Side-chain changes in a minibinder against a HEPN domain protein

The starting design was a helical minibinder of 93 residues, and modelling could not place it reliably on its target, a HEPN domain protein. All structures here were computed, so every effect on binding is a prediction and none is a measurement.

Target sequence: MMAVKPDLEEFEESYRSARMYHHRAQQFLSGGQHFSVVFNVASVALENYLIALCYLHGVDPGNHNYTCLMDAVETVIEVPLELNQEIRSLDFIFGICSLENYYHGTPELSDSTRVLSMCDQIQKLIDPTKRG

Starting design: GINEKVIKALIKRLIEEYKILSKSLSPNDEDAEIDKEAFVQRIERHFRNLTSNMSPEDVKEFKSLALKILKKVVKKSDSDFKRLFNEALDIFD

Backbone model:
């Protein structure tokens, strides 16, 4: 059995970036910015949170699409089933998938608030002392 | 081909997203840079995902085609978008 060794330097960098983008997305939402702007910044925040979570638990994040990130995360921590499925579904929004699965839609308000909720939940898995 | 249609659709969509972002850019340079960095990462992610199953040679051709289409689709007045798009492709490389 190999020992799990966190990469704390990469963790700190990714976690700092995630919190910065997360806070910025919340500012955009409260300021009444277009939902696609909120979605874009929040999705970058979520990506960095998942990368940070991987490094915290000593797992290589690999490719940074949401499906690959969740494949890595679920090997080291338990993620609620609904959250896991919701995060993976983001690969099908606005051209995240392969050429034949390219999605041309624009995020709606519900998509933006869902991603922010995902950010809140993943942040709790990283640091359970944080407010939900 | 198929790649040209997908790339054109992606660039047109990204132009619209940038127009929305640019209206919300802070006059504070530090905040505006954060917003632009996030947008660059989104562009790079789209290309990484679209090319994930391609050989390095095919990725090079895909990238070359994207730059060619960028010149055709992007108006001269959208030079900031063009710069960010090029930056994303440089990172992707």
């Amino acid at each position: 059995m190999m020992a799990v060794k966190p990469d704390l330097e990469e963790f700190e960098e990714s976690y700092r970036s995630a919190r910065m983008y997360h806070h910025r997305a919340q500012q955009f939402l409260s300021g009444g910015q277009h939902f696609s702007v909120v979605f874009n910044v929040a999705s970058v925040a979520l990506e960095n949170y998942l990368i940070a979570l991987c490094y915290l638990h000593g797992v290589d994040p690999g490719n940074h699409n949401y499906t690959c990130l969740m494949d890595a995360v679920e090997t080291v921590i338990e993620v609620p089933l609904e959250l896991n499925q919701e995060i993976r579904s983001l690969d099908f929004i606005f051209g995240i998938c392969s050429l034949e699965n390219y999605y041309h839609g624009t995020p709606e308000l519900s998509d933006s608030t869902r991603v922010l909720s995902m950010c809140d939940q993943i942040q709790k898995l990283i640091d359970p002392t944080k407010r939900g | 081909g198929i790649n040209e249609k997908v790339i054109k659709a992606l660039i047109k969509r990204l132009i619209e997203e940038y127009k929305i972002l640019s209206k919300s850019l802070s006059p504070n340079d530090e905040d505006a840079e954060i917003d632009k960095e996030a947008f660059v990462q989104r562009i790079e992610r789209h290309f990484r995902n679209l090319t994930s199953n391609m050989s390095p040679e095919d990725v090079k051709e895909f990238k070359s085609l994207a730059l060619k289409i960028l010149k055709k689709v992007v108006k001269k007045s959208d030079s900031d978008f063009k710069r960010l798009f090029n930056e994303a492709l440089d990172i992707f490389d």

Each trial changed the binder and compared the result with the running best, which at first was the starting design.

Trial 1. The model suggested that serine in place of Glu17, on helix 1, with aspartate in place of Leu50, on helix 2, left affinity lower than before. Neither design had a dependable position on the target, so contacts could not explain the loss. Trading leucine for a charged group can be costly in a nonpolar setting, but the effects of the two changes could not be separated. Both were dropped.

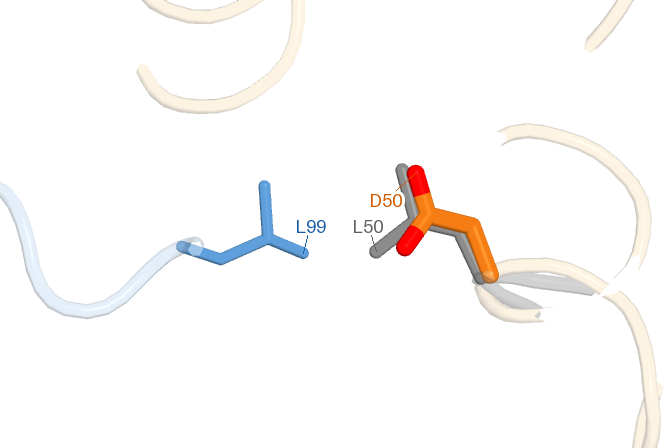
Aspartate in place of Leu50 near target Leu99, with the old binder laid onto the new pose and, as in all close-ups, the old side chain gray, the new one orange and target residues blue. These views use one predicted model apiece and draw its polar contacts as dashes; the text follows the consensus of the predictions, so the two can differ.

Trial 2. Carrying alanine in place of Ile20 and glutamine in place of Ser24, both on helix 1, the binder was predicted to bind worse than the running best. The pair removed nonpolar bulk at one position and lengthened a polar side chain a turn away. With the placement still uncertain, neither change could be singled out, and the starting design stayed.

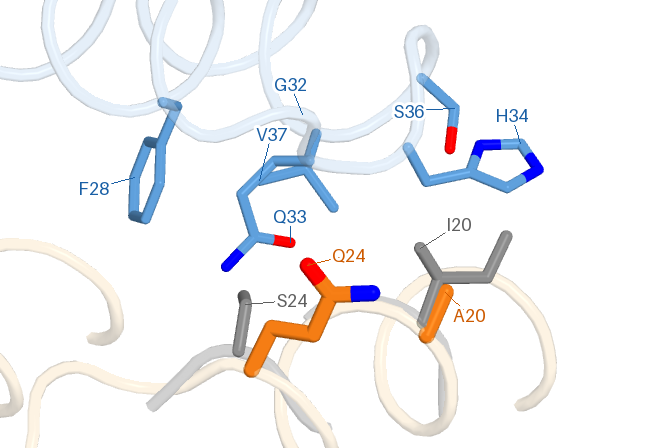
Alanine in place of Ile20 and glutamine in place of Ser24, with target Phe28, Gln33, His34 and Val37.

Trial 3. With threonine in place of Ser24, the binder likely ranked alongside the running best. Threonine keeps the hydroxyl and adds a methyl group, a modest difference that may explain the tie. No reliable contacts emerged, and serine was retained.

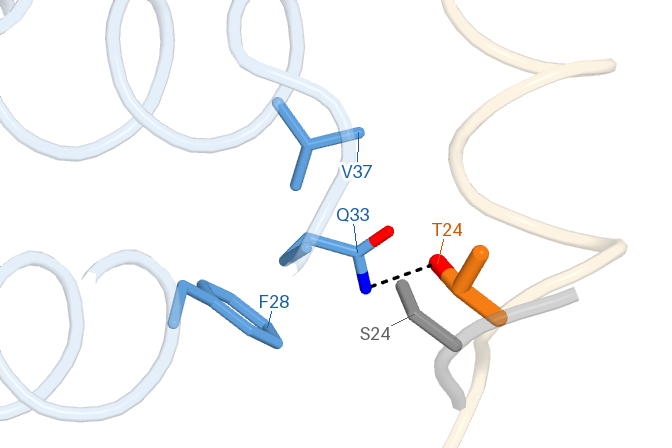
Threonine in place of Ser24, with target Phe28, Gln33 and Val37.

Trial 4. In the variant with glutamate in place of Ala38, on helix 2, the predicted bond with the target was weaker than in the running best. A small nonpolar side chain had become a longer, charged one, but neither version settled on the target clearly enough to show why that mattered. Alanine stayed.

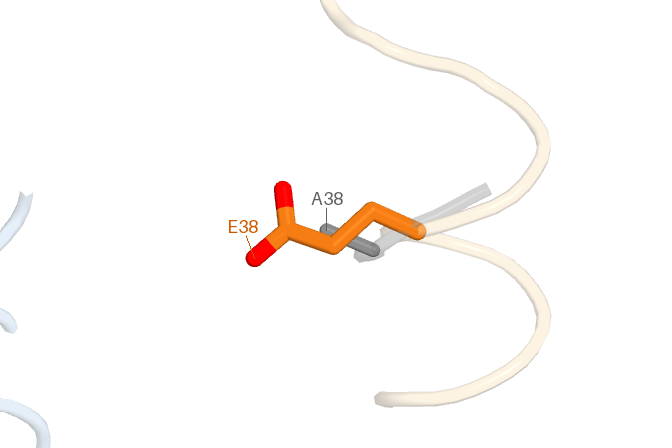
Glutamate in place of Ala38, with the old binder laid onto the new pose and no target residue close enough to be drawn.

Trial 5. Next to the running best, the variant with glutamate in place of Asp31, on helix 2, was predicted to bind about equally well. The change preserved the negative charge and extended its reach by one carbon. The binder's position remained unresolved, and the change was not adopted.

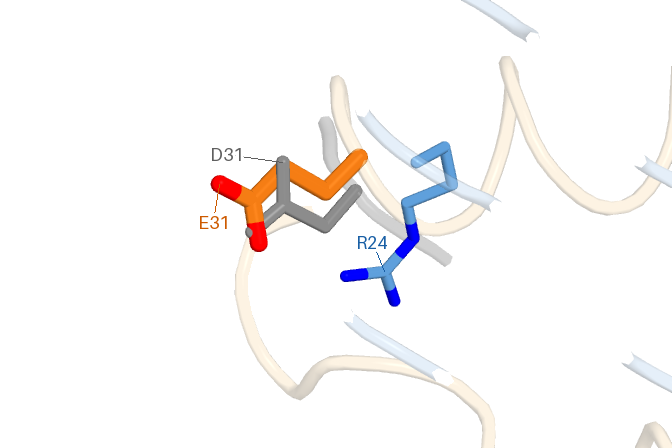
Glutamate in place of Asp31, with target Arg24.

Trial 6. The model suggested that lysine in place of Arg45, on helix 2, left affinity about where it was. Both residues are long and positive, although arginine offers more hydrogen-bond donors. A tie between two poorly placed designs said little about which would suit a formed interface. Arginine was kept.

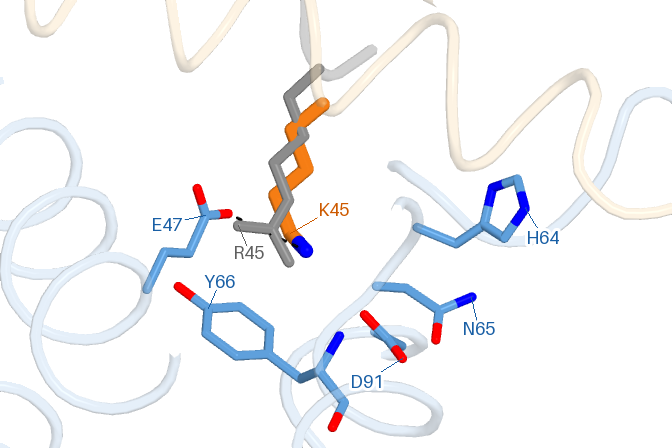
Lysine in place of Arg45, with target Glu47, His64, Asn65 and Tyr66.

Trial 7. Carrying phenylalanine in place of Leu10 and leucine in place of Ile20, both on helix 1, the binder was predicted to bind better than the running best. It now took up a well-defined position, with Phe10 resting against target Ile96 and Leu20 against target His34, both in loops. An aromatic ring offers a broad nonpolar surface to isoleucine, and leucine fits a helix more readily than isoleucine does. Either could have helped, but they were not tested apart. This design became the running best.

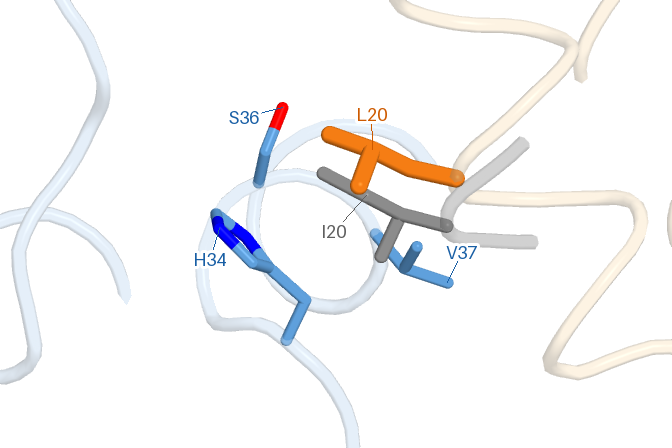
Leucine in place of Ile20, with target His34, Ser36 and Val37.

Trial 8. With arginine in place of Ala38, the binder likely ranked far below the running best. Alanine had nestled against Tyr21 and Val44 on the target's helices, whereas the arginine variant lost its defined placement. Since glutamate had also fared worse here, the likely lesson was that this snug, largely nonpolar spot had no room for a long side chain of either charge. Alanine remained.

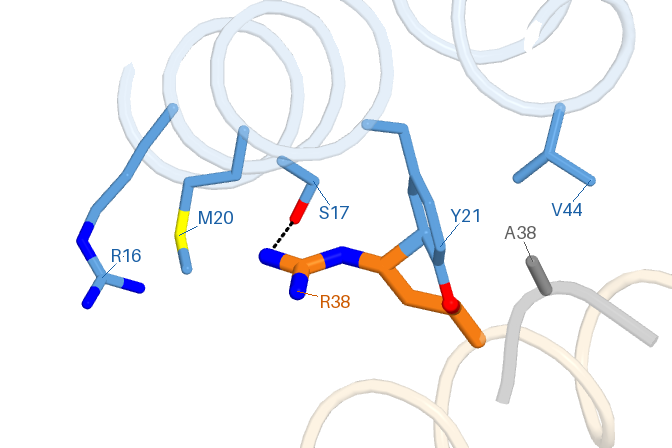
Arginine in place of Ala38, with target Met20, Tyr21 and Val44.

Trial 9. In the variant with lysine in place of Arg13, on helix 1, the predicted bond with the target was stronger than in the running best. Arginine had grazed target Ile96 and Tyr103, and lysine grazed target Tyr103 and Gly105. The slimmer side chain may have sat more easily beside this loop, but such faint contacts did not explain the gain. Lys13 was carried forward.

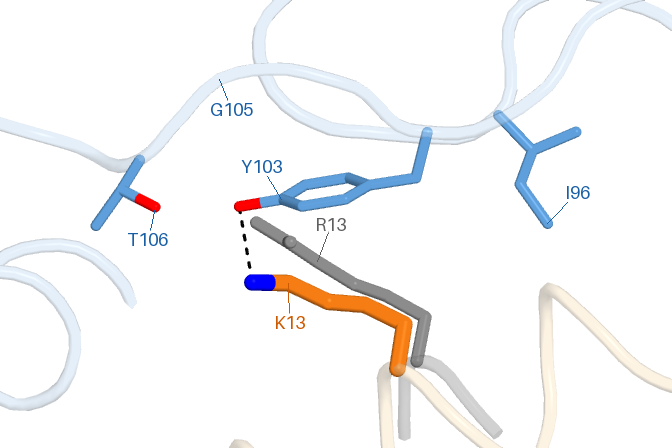
Lysine in place of Arg13, with target Ile96, Tyr103 and Gly105.

Trial 10. Next to the running best, the variant with histidine in place of Asn49, on helix 2, was predicted to bind worse. Asparagine had lightly brushed target Asn65, while histidine brushed target Ile96 and Cys97 instead. The bulkier ring gained no firm interaction, and the reason for the loss was unclear. The change was discarded.

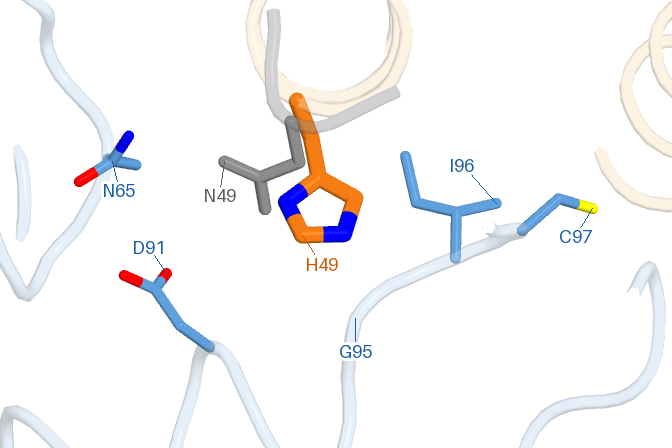
Histidine in place of Asn49, with target Asn65, Ile96 and Cys97.

Trial 11. The model suggested that glutamine in place of Ser52, on helix 2, left affinity higher than before. Serine had made no lasting contact with the target, whereas glutamine formed a hydrogen bond to target Asn63. The longer side chain probably carried its amide to a polar partner beyond serine's reach. Gln52 joined the running best.

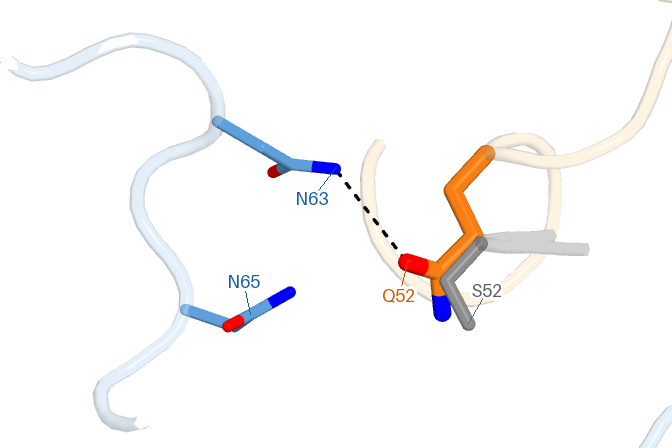
Glutamine in place of Ser52, with target Asn63 and Asn65.

Trial 12. Carrying proline in place of Glu17 and phenylalanine in place of Leu21, both on helix 1, the binder was predicted to bind far worse than the running best. Glu17 had just reached target Asn40, and Leu21 had skimmed target Phe28 and Val37. The binder now shifted, setting Pro17 against target Val44 and Phe21 against target Tyr21 and Arg24, with a backbone hydrogen bond to that arginine. Binder Lys13 also met target Phe94. However, binder Asp31 lost its salt bridge with target Arg24, and binder Ile34 left target Tyr21. Proline may have distorted the helix, the ring may have been too large, or both. Neither change was kept.

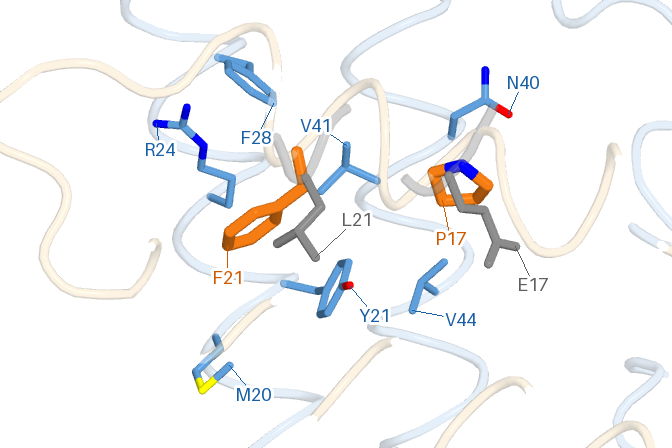
Proline in place of Glu17 and phenylalanine in place of Leu21, with the old binder laid onto the new pose and target Tyr21, Arg24, Phe28 and Val44 drawn.

Trial 13. With tyrosine in place of Leu21, the binder likely ranked far below the running best. Where leucine had lightly met target Phe28 and Val37, tyrosine pressed against target Val37 and Val41. Binder Asp35 and Asn49 gained contact with target Arg24 and Asn65, respectively, but binder Ile34 parted from target Arg24 and binder Glu37 from target Tyr21. An aromatic ring at position 21 thus seemed to disturb the seating of helix 2, a reading that also fitted the phenylalanine variant. Leucine was retained.

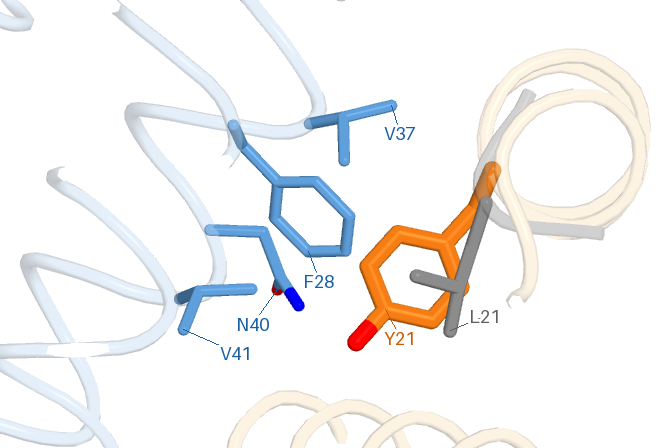
Tyrosine in place of Leu21, with target Phe28, Val37 and Val41.

Trial 14. In the variant with glutamine in place of Lys13, on helix 1, and asparagine in place of His46, on helix 2, the predicted bond with the target was far weaker than in the running best. Lys13 had by now been lying against target His104, while glutamine only skirted target Gly95, Ile96, Tyr103 and Gly105. Position 46 traded a faint contact with target Gly95 for one with target Ile96. Binder Asp35 gained contact with target Arg24, and binder Arg45 and Asn49 with target Asn65, but binder Asp31 and Ile34 came away from target Arg24, breaking the Asp31 salt bridge. That loss may have mattered, although it could not be assigned to either change. Both were set aside.

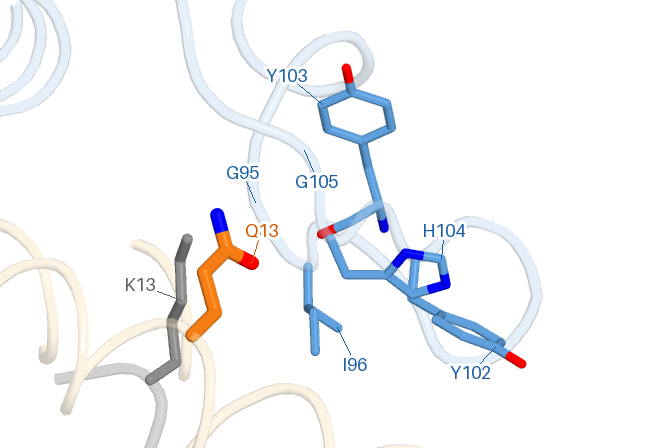
Glutamine in place of Lys13, with target Gly95, Ile96, Tyr103, His104 and Gly105.

Trial 15. Next to the running best, the variant with lysine in place of Ala9, on helix 1, and leucine in place of Arg42, on helix 2, was predicted to bind better. Alanine had sat against target Tyr102, which lysine only brushed. Arginine had touched and hydrogen-bonded to target Asn40, while leucine gave up the bond and lay against both target Asn40 and Val44. Binder Ile7 gained contact with target Leu99, although binder Gln41 drew away from target Tyr21 and binder Arg45 eased off target Glu47. Better nonpolar packing was a plausible reason for the gain, but neither change was tested alone. Both were carried forward.

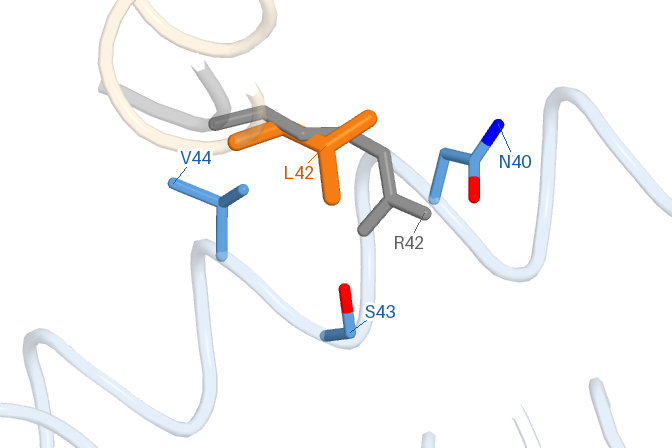
Leucine in place of Arg42, with target Asn40, Ser43 and Val44.

Trial 16. The model suggested that asparagine in place of Glu17 left affinity about where it was. In the running best, glutamate hydrogen-bonded to target Ser36 and Asn40, which the shorter asparagine scarcely reached. Meanwhile binder Arg45 settled against target Glu47, and binder Gln52 hydrogen-bonded to target Asn65. Either these gains compensated or the glutamate's bonds contributed little. Glu17 stayed.

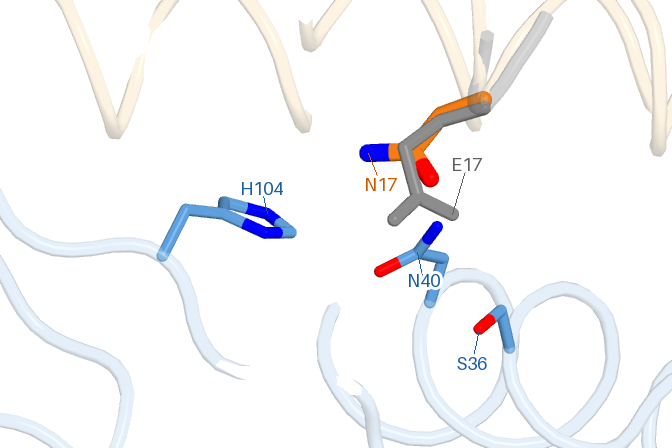
Asparagine in place of Glu17, with target Ser36, Asn40 and His104.

Trial 17. Carrying proline in place of Gln41, on helix 2, the binder was predicted to bind far worse than the running best. Glutamine had rested on target Val44 and hydrogen-bonded to target Glu47 and Asn48. Proline touched target Tyr21 and Val44 but had no amide side chain to make those bonds. Contacts also vanished between binder Val6 and target Tyr102, binder Ile7 and target Leu99, and binder Ile34 and target Tyr21. Such scattered losses suggested that proline had disturbed the helix as well. The change was rejected.

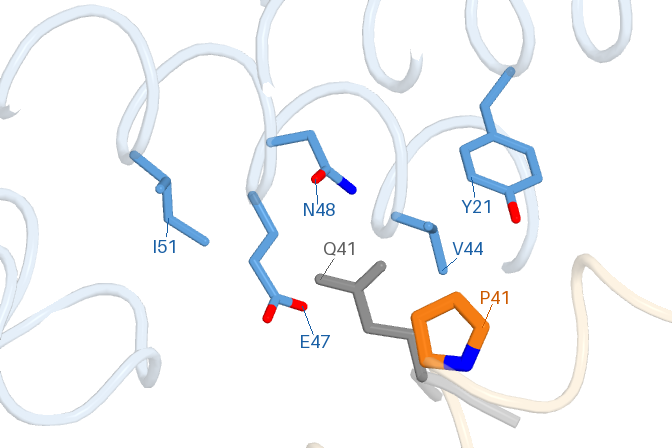
Proline in place of Gln41, with target Tyr21, Val44, Glu47 and Asn48.

The best design overall came from trial 15. It differed from the start at Lys9, Phe10, Lys13, Leu20, Leu42 and Gln52, had a confidently modelled interface, and was predicted to bind far better than the starting design.

Final design: GINEKVIKKFIKKLIEEYKLLSKSLSPNDEDAEIDKEAFVQLIERHFRNLTQNMSPEDVKEFKSLALKILKKVVKKSDSDFKRLFNEALDIFD

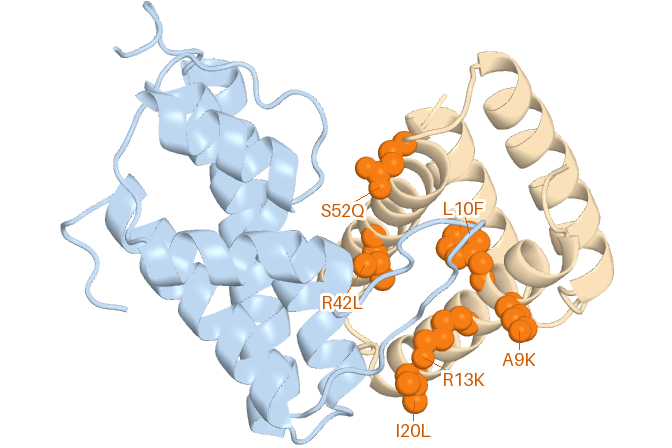
The whole final complex, with the target pale blue, the binder pale orange and the side chains that differ from the start shown as orange spheres.

Taken together, the predictions favored nonpolar cover for the target loop bearing Ile96, Leu99 and Tyr102, supplied by binder Val6, Ile7, Phe10, Leu50, Met54 and Phe62. Further along helix 1, leucines at binder positions 20 and 21 met target His34 and Phe28. On helix 2, the favored design had a small alanine at 38 against target Tyr21 and Val44, flanked by nonpolar Ile34 and Leu42. Several of these residues were never varied alone, so their roles rested mainly on the modelled structure.

Around this packing, the predictions favored matching charges and polar groups. Acidic binder Asp31 and Asp35 paired with target Arg24, basic binder Arg45 and Arg48 with target Glu47, and the amide of binder Gln41 with target Glu47 and Asn48. Lysine at binder position 13 and glutamine at 52 each improved predicted binding, although neither held a steady contact in the final model, while position 17 tolerated asparagine. The changes to avoid, by these predictions, were long charged side chains at binder position 38, aromatic rings at 21, histidine at 49 and proline within the interface helices, most clearly at 41.